The target is the pyrroloquinoline quinone biosynthesis peptide chaperone PqqD from Actinomadura.

Target sequence: MGDHPGRPGQGAGRAGLQVRRAVVAAGRGRARLRAEVNAAEWRPRIRRGIVLRWDGVRESDILLMPERVVVLNPQAGQILRLCDGTRTAADISTILAERFPNAPVATEVPTFLRRIQDQGWFA

Starting minibinder sequence: QKKYKNKSYFDFYIEEIDEEESIKLLGEVYGLSDEESQKIYERVKKEGLPKDEILDLMLEVAKENQ

A model of the two together, with the target as the first chain:
């Protein structure tokens, strides 16, 4: 069962799903983003519930979420398959430099990870 | 492809898809029946739940099936 037996927003037992969280996420998100772009400390993880999978119709890896599909180019799919919270951004860059020795990994991997973070698709 | 707007080595683009379809597809991944997924969609549509709450609700229902 989930970690939050009381529904967010309020001690009223019947109303958990009726309470929409008015969360000021922007301030927290920015502080977290600044700290987590440090490549030796940040361990990006795809947000719970977002599904990364191969989509045969699109012949692409996708992130599946409500109301949208994020279609990834092949190289981006390989980055995101490493984003399970167990690897730092620096580890991910090292792995990708081996897989794509002619790619500008040092600049492109951090840039891409930041784009995913800015979208809110990392935990 | 013209769909990738940034011309970056690692890139993506976004396609909007039907909310009912996306909930069904996610439900299939989480092992929800079509009936469970349809009920979730109907609740989402009635209450106007944001995407974060939709994901949490689907995961909660899937966890209860475990």
């Amino acid at each position: 069962m989930g970690d939050h037996p009381g529904r967010p927003g309020q001690g009223a037992g019947r109303a958990g799903l009726q309470v929409r969280r008015a969360v000021v996420a922007a301030g927290r998100g920015r502080a977290r983003l600044r700290a987590e772009v440090n490549a030796a400390e940040w361990r990006p993880r795809i947000r719970r519930g977002i599904v990364l999978r191969w989509d045969g119709v699109r012949e692409s890896d996708i992130l599946l979420m409500p109301e949208r599909v994020v279609v990834l180019n092949p190289q981006a799919g390989q980055i995101l398959r490493l984003c399970d919270g167990t690897r730092t951004a620096a580890d991910i860059s090292t792995i990708l430099a081996e897989r794509f020795p002619n790619a500008p990994v040092a600049t492109e991997v951090p840039t891409f990870l930041r784009r995913i973070q800015d979208q809110g698709w990392f935990a | 492809q013209k769909k990738y707007k940034n011309k970056s080595y690692f890139d993506f683009y976004i396609e909007e898809i039907d909310e009912e379809e996306s909930i069904k597809l996610l439900g299939e991944v989480y092992g929800l029946s079509d009936e469970e997924s349809q009920k979730i969609y109907e609740r989402v549509k009635k209450e106007g739940l944001p995407k974060d709450e939709i994901l949490d609700l689907m995961l909660e229902v899937a966890k209860e099936n475990q």

All structures and binding effects described here are predicted by computation, and none is measured in a laboratory.

What does D11Q/E64Y do to the starting design?

Predicted affinity falls, so the starting design remains the reference, the best design so far. In a binder loop, Q11 keeps the backbone hydrogen bonds to target N73 and adds side-chain contact with it, but loses D11's salt bridge to target R115. Binder position 64, in helix 3, has no lasting target contact before or after. The lost charge pair is the likelier cause, though the substitutions are not tested separately.

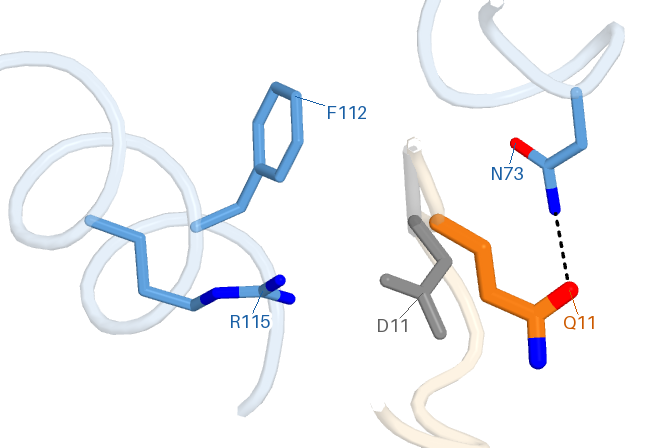
D11Q near target N73, F112 and R115, with the old side chain gray, the new one orange and target residues blue. The close-ups each come from a single predicted structure, whose polar contacts are dashed; the text goes by what most predictions agree on, which may be fewer bonds.

How does I14Y fare in the binder's strand?

It lowers predicted affinity. I14 rests against target R68 and W121; tyrosine keeps both, reaches target V70 and hydrogen-bonds to target Q119. These added contacts do not explain the decline.

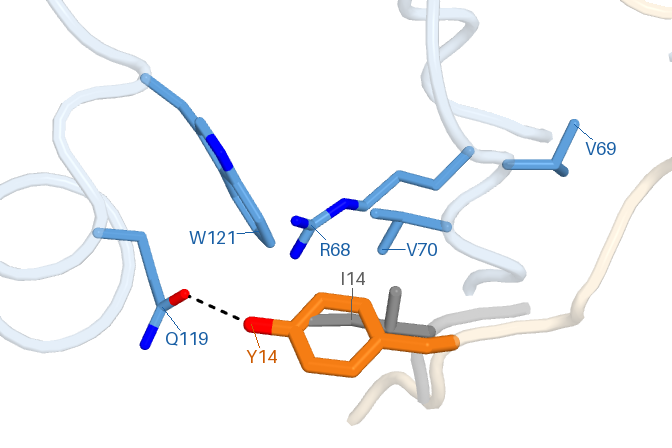
I14Y among target R68, V69, V70, Q119 and W121.

What happens with N6V, in the loop near the binder's N terminus?

Predicted affinity drops. N6 only grazes target R115, and valine finds no stable partner. Binder Y4 also stops packing against target L72 and N73, which suggests that asparagine helps the loop adopt a shape that holds Y4 in place.

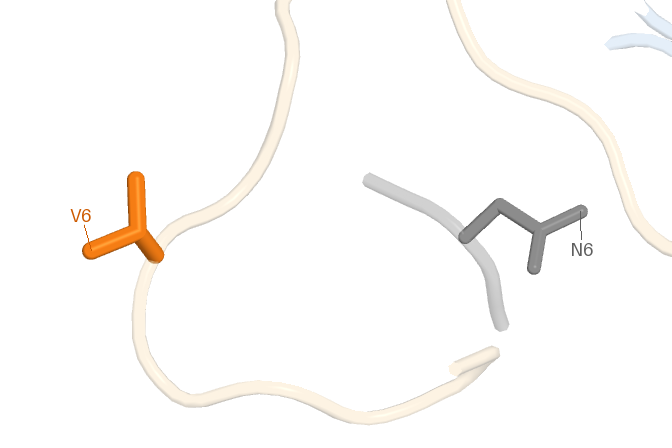
N6V with the old binder overlaid on the new pose and no target residue near enough to draw.

What comes of Y9I/L26S?

The pair brings a fall in predicted affinity. The ring of binder loop residue Y9 lies against target Q75, F100, A103, P104 and E108, whereas isoleucine keeps only a backbone hydrogen bond to target N73. In binder helix 1, L26 covers target V51, L64, M65 and P66, while the small, polar serine just brushes L64. Either loss of packing could be responsible.

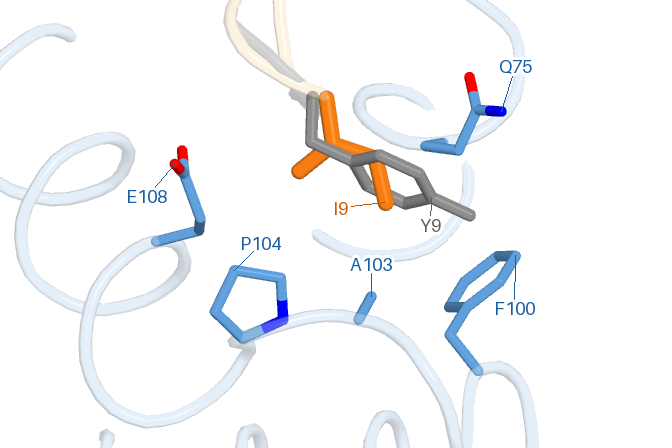
Y9I beside target Q75, F100, A103, P104 and E108.

How does F12A/E47K compare with the reference?

Predicted affinity falls sharply. From the binder's strand, F12 nestles among target V70, L72, F112, R115, I116 and W121. With alanine there, the binder shifts, and position 12 meets target Q75, A76 and F112. Binder position 47, in helix 2, makes no steady target contact either way. Removing the ring from a largely hydrophobic site is the probable cause, although this candidate does not isolate it.

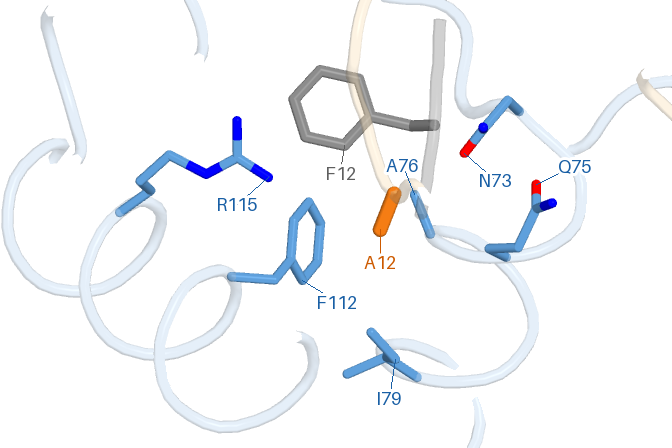
F12A with the old binder overlaid on the new pose, near target N73, Q75, A76, I79, F112 and R115.

What is the effect of K63L in binder helix 3?

Predicted affinity is about unchanged, and the substitution is not kept. Neither side chain holds a contact with the target. Binder D52, L55 and D56 gain interactions with target R47, without evident benefit.

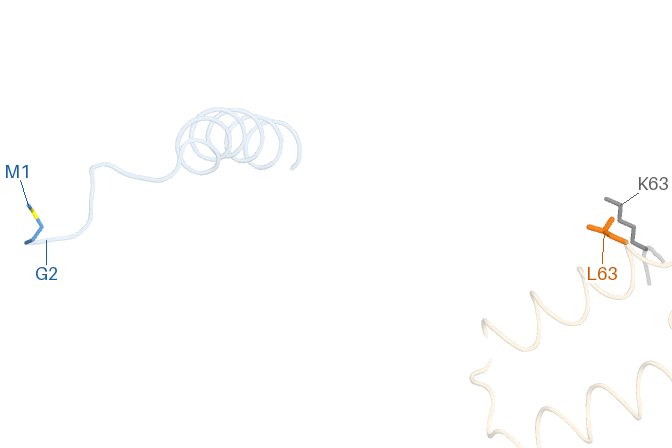
K63L with target M1 and G2.

And L55Y, in the same helix?

Here predicted affinity falls. Tyrosine sits against target G49 and P66 as leucine does, but binder Y30 loses its hydrogen bond and packing with G49, and binder L26 loses target M65. The larger ring may crowd this part of the interface.

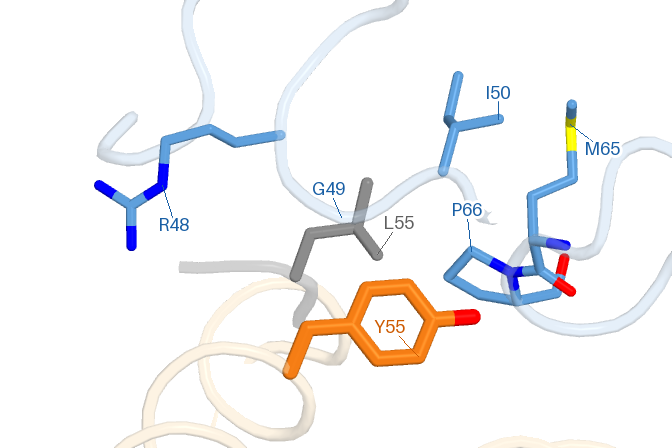
L55Y beside target R48, G49, I50, M65 and P66.

What does Y13W do in the binder's strand?

Predicted affinity goes down. Both residues pack against target V71 and share a backbone hydrogen bond with it, so tryptophan finds no new partner. Farther away, binder L26 loses target M65 and P66, and binder Y30 loses its hydrogen bond to target G49, hinting that helix 1 is seated less well.

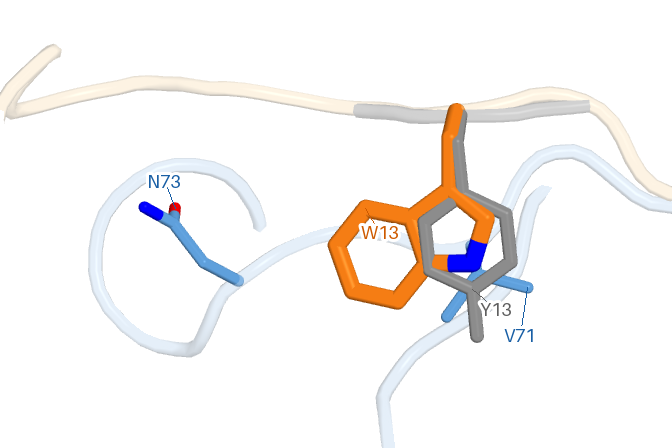
Y13W next to target V71 and N73.

How does the design respond to L55I?

Predicted affinity rises, and this candidate becomes the reference. Isoleucine in binder helix 3 touches the same target residues as leucine, G49 and P66, while binder L59 loses contact with G49. Branching closer to the backbone may suit this surface, but the contacts alone do not account for the gain.

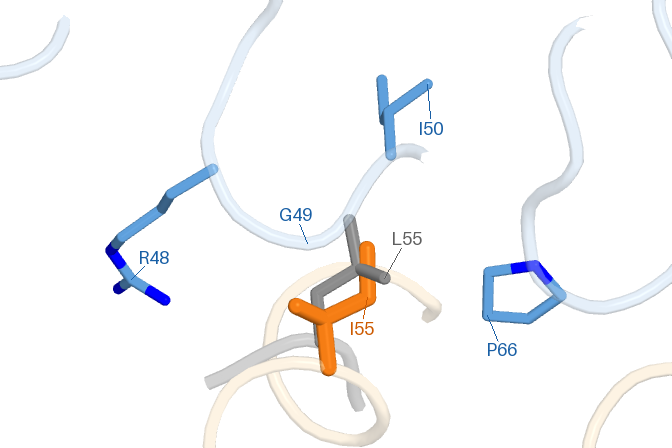
L55I beside target R48, G49, I50 and P66.

What follows from S8P in the binder's N-terminal loop?

Predicted affinity holds about level, so S8 stays. Serine and proline both only skim target N73, E108 and R115. The loop appears to tolerate proline's rigid backbone, even though binder Y4 no longer packs against N73.

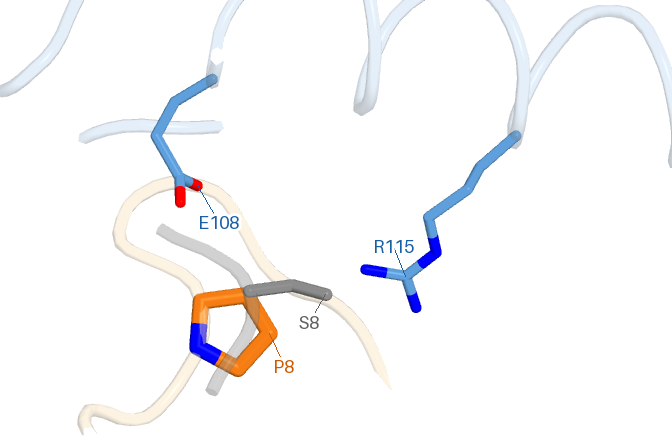
S8P near target E108 and R115.

What about E19Y in binder helix 1?

There is no clear change in predicted affinity, and the reference stands. E19 lies against target E67, placing negative charges close together. Tyrosine keeps the contact without the charge, so relieving that repulsion seems insufficient by itself.

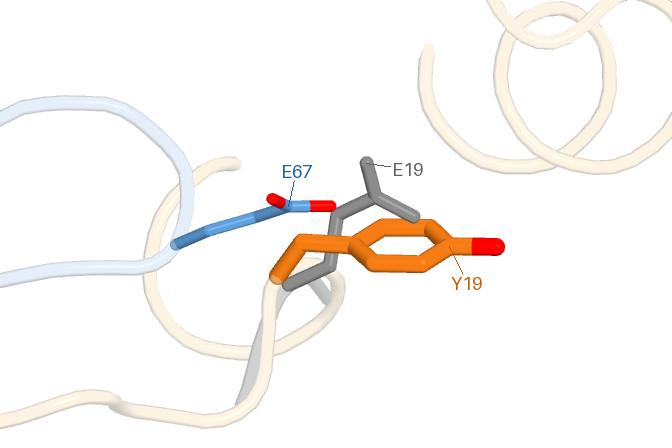
E19Y next to target E67.

How does V29A, farther along helix 1, turn out?

It raises predicted affinity and joins L55I in the reference. Alanine still touches target V51, and binder E15 gains packing against target V69. Alanine generally favors a helix more than valine does, and its smaller size may let this one settle more comfortably against the target.

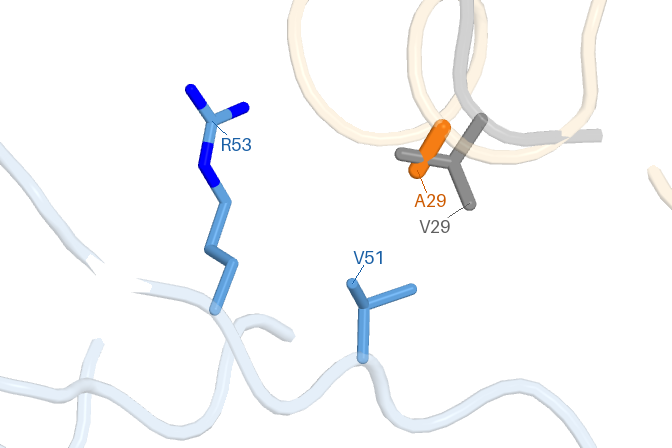
V29A beside target V51 and R53.

What does E19R do?

Predicted affinity rises, and E19R is carried forward. Arginine keeps the contact with target E67 while reversing the binder's charge there. Binder S22 gains a hydrogen bond to the backbone of target P66 and packing against target R68, although binder I17 loses contact with E67 and R68. Since neutral tyrosine makes little difference, a positive charge near E67 may be what helps, but no salt bridge between the two appears in this candidate.

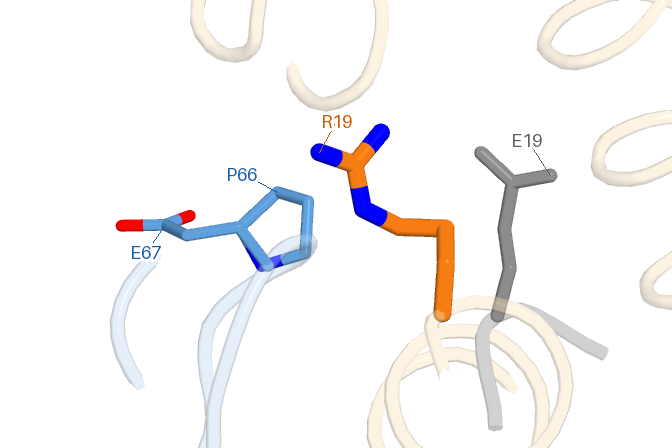
E19R near target P66 and E67.

Where does Y9F/E16P leave the design?

Predicted affinity climbs, and both loop substitutions enter the reference. Binder F9 preserves tyrosine's packing against target Q75, F100, A103 and E108 and adds a backbone hydrogen bond to Q75. Binder position 16 has no persistent target contact as either residue. A more hydrophobic ring could help, as could a loop stiffened by proline, and the credit cannot be divided.

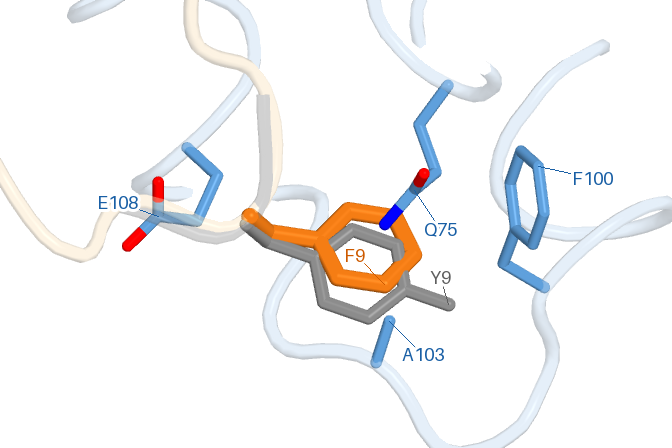
Y9F among target Q75, F100, A103 and E108.

What happens when I55L restores the original leucine?

Predicted affinity falls steeply. Leucine keeps target G49 and P66 and also reaches target R47 and I50, while binder R19 gains a salt bridge to target E67. However, the salt bridge from binder E28 to target R53 disappears, along with the packing of binder E15 on target R58 and binder S22 on target R68. Side-chain shape at position 55 may influence how the wider interface sits, though the contacts do not readily explain so large a fall.

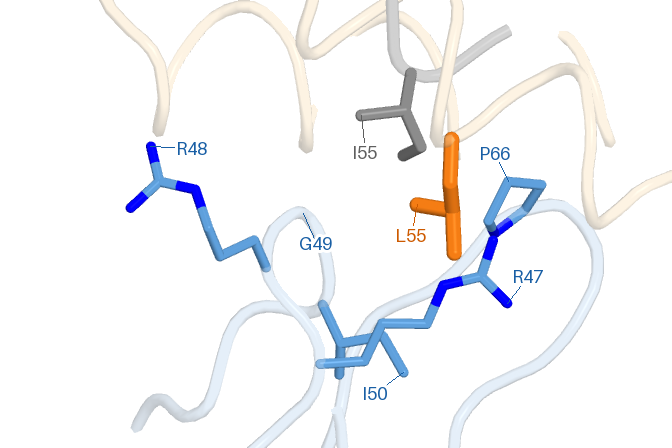
I55L beside target R47, R48, G49, I50 and P66.

How does E15A, just past the binder's strand, compare?

Predicted affinity stays much the same, and E15 is retained. Alanine gives up the salt bridge to target R58 and the packing against target R58 and V71, but keeps the backbone hydrogen bond to target V69 and packs against that residue. The bridge from binder E28 to target R53 also goes, so neither charge pair looks essential.

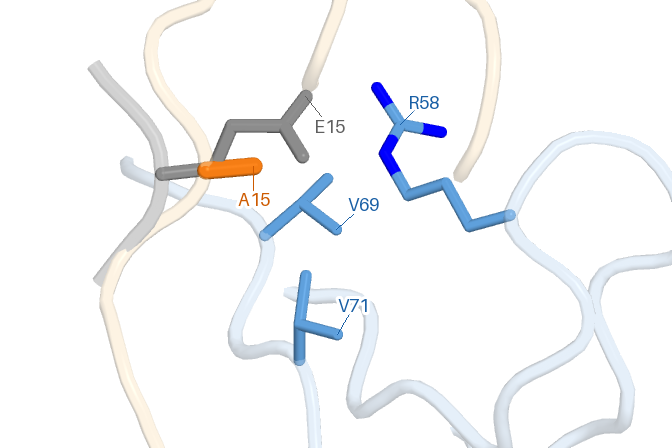
E15A near target R58, V69 and V71.

What is the result of L26I in binder helix 1?

This candidate's predicted affinity falls. Both isomers contact target V51, L64, M65 and P66. Nearby, binder S22 loses its hydrogen bond to target P66 and its packing against target R68, while binder I17 regains target E67 and R68. The different branching may nudge the helix into a less favorable position.

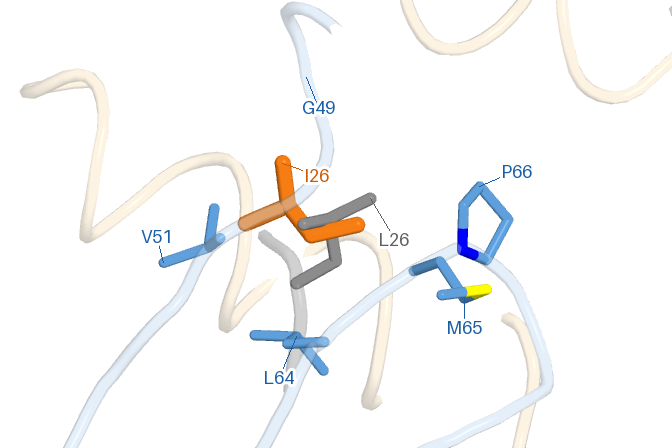
L26I among target G49, V51, L64, M65 and P66.

What does I55Y bring?

It brings predicted affinity down. Tyrosine adds target R47 and I50 to the G49 and P66 contacts, but binder K51 ends up near the similarly charged target R68, and binder E28 loses its bridge to target R53. As with L55Y, the ring may be too bulky for this spot.

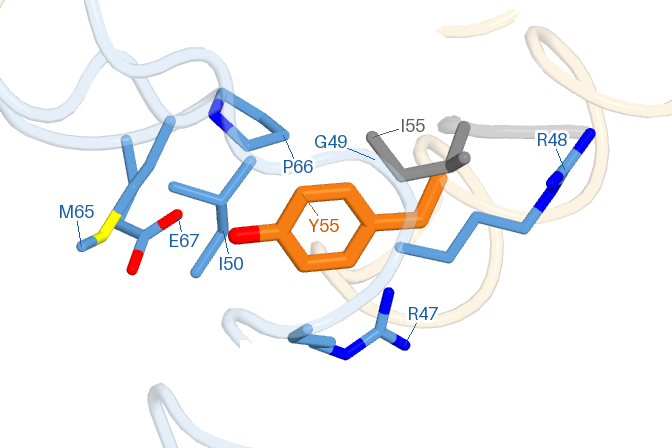
I55Y beside target R47, R48, G49, I50, M65, P66 and E67.

How does L25Y fare in binder helix 1?

Predicted affinity declines. Leucine rests on target L64, and tyrosine keeps that contact while extending to target V69. The contacts offer no clear reason for the fall.

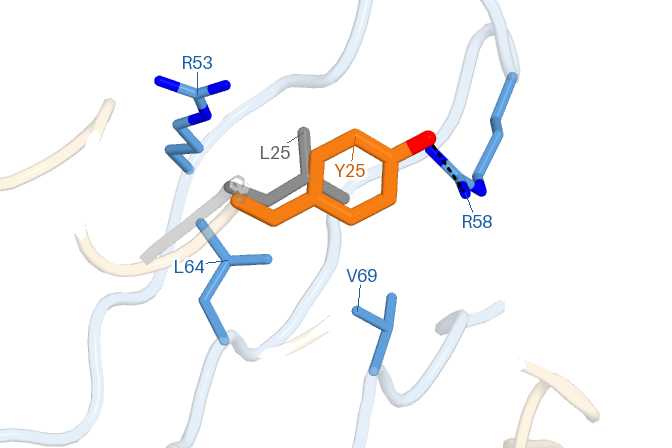
L25Y near target R53, R58, L64 and V69.

Which design comes out best overall?

It is the reference carrying Y9F/E16P/E19R/V29A/L55I. Its predicted affinity is far above that of the starting design, and its interface is modelled with confidence.

Final sequence: QKKYKNKSFFDFYIEPIDREESIKLLGEAYGLSDEESQKIYERVKKEGLPKDEIIDLMLEVAKENQ

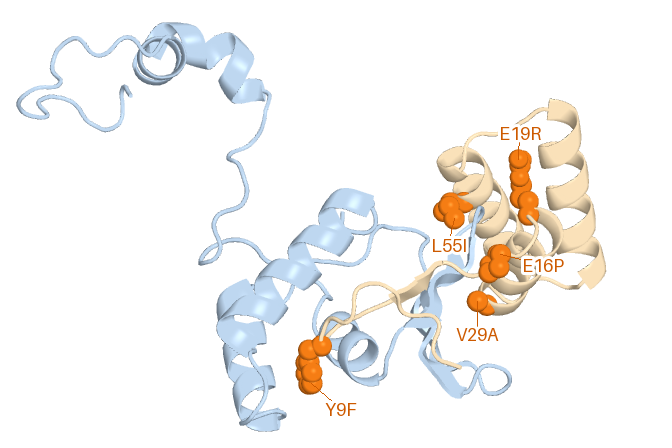
The whole final complex, with the target pale blue, the binder pale orange and side chains that differ from the start as orange spheres.

What does this target want from a binder?

The predictions favor aromatic side chains at binder positions 9, 10 and 12. F9 lies against target F100 and A103; F10, never varied here, contacts target I79, L96, V109 and F112; and F12 sits among target V70, L72, F112, I116 and W121. Alongside them, the backbones of binder D11, Y13 and E15 pair with those of target N73, V71 and V69, and D11 offers a negative charge to target R115.

On the binder's helices, the predictions favor aliphatic side chains of particular shapes: leucines at 25 and 26 against target L64, alanine at 29 against target V51, and isoleucine at 55 against target G49 and P66. Arginine is preferred to glutamate at binder position 19, although it has no steady target contact in the final model. Proline at binder position 16 is supported only in combination with F9.

The predictions argue against larger aromatic replacements at binder positions 13, 14, 25 and 55, valine at 6, and the alternative isomers at 26 and 55. Paired substitutions also caution against removing the rings at 9 and 12, the leucine at 26 or the charge at 11. Extra contacts alone are a poor guide, since several candidates gain them while predicted affinity falls.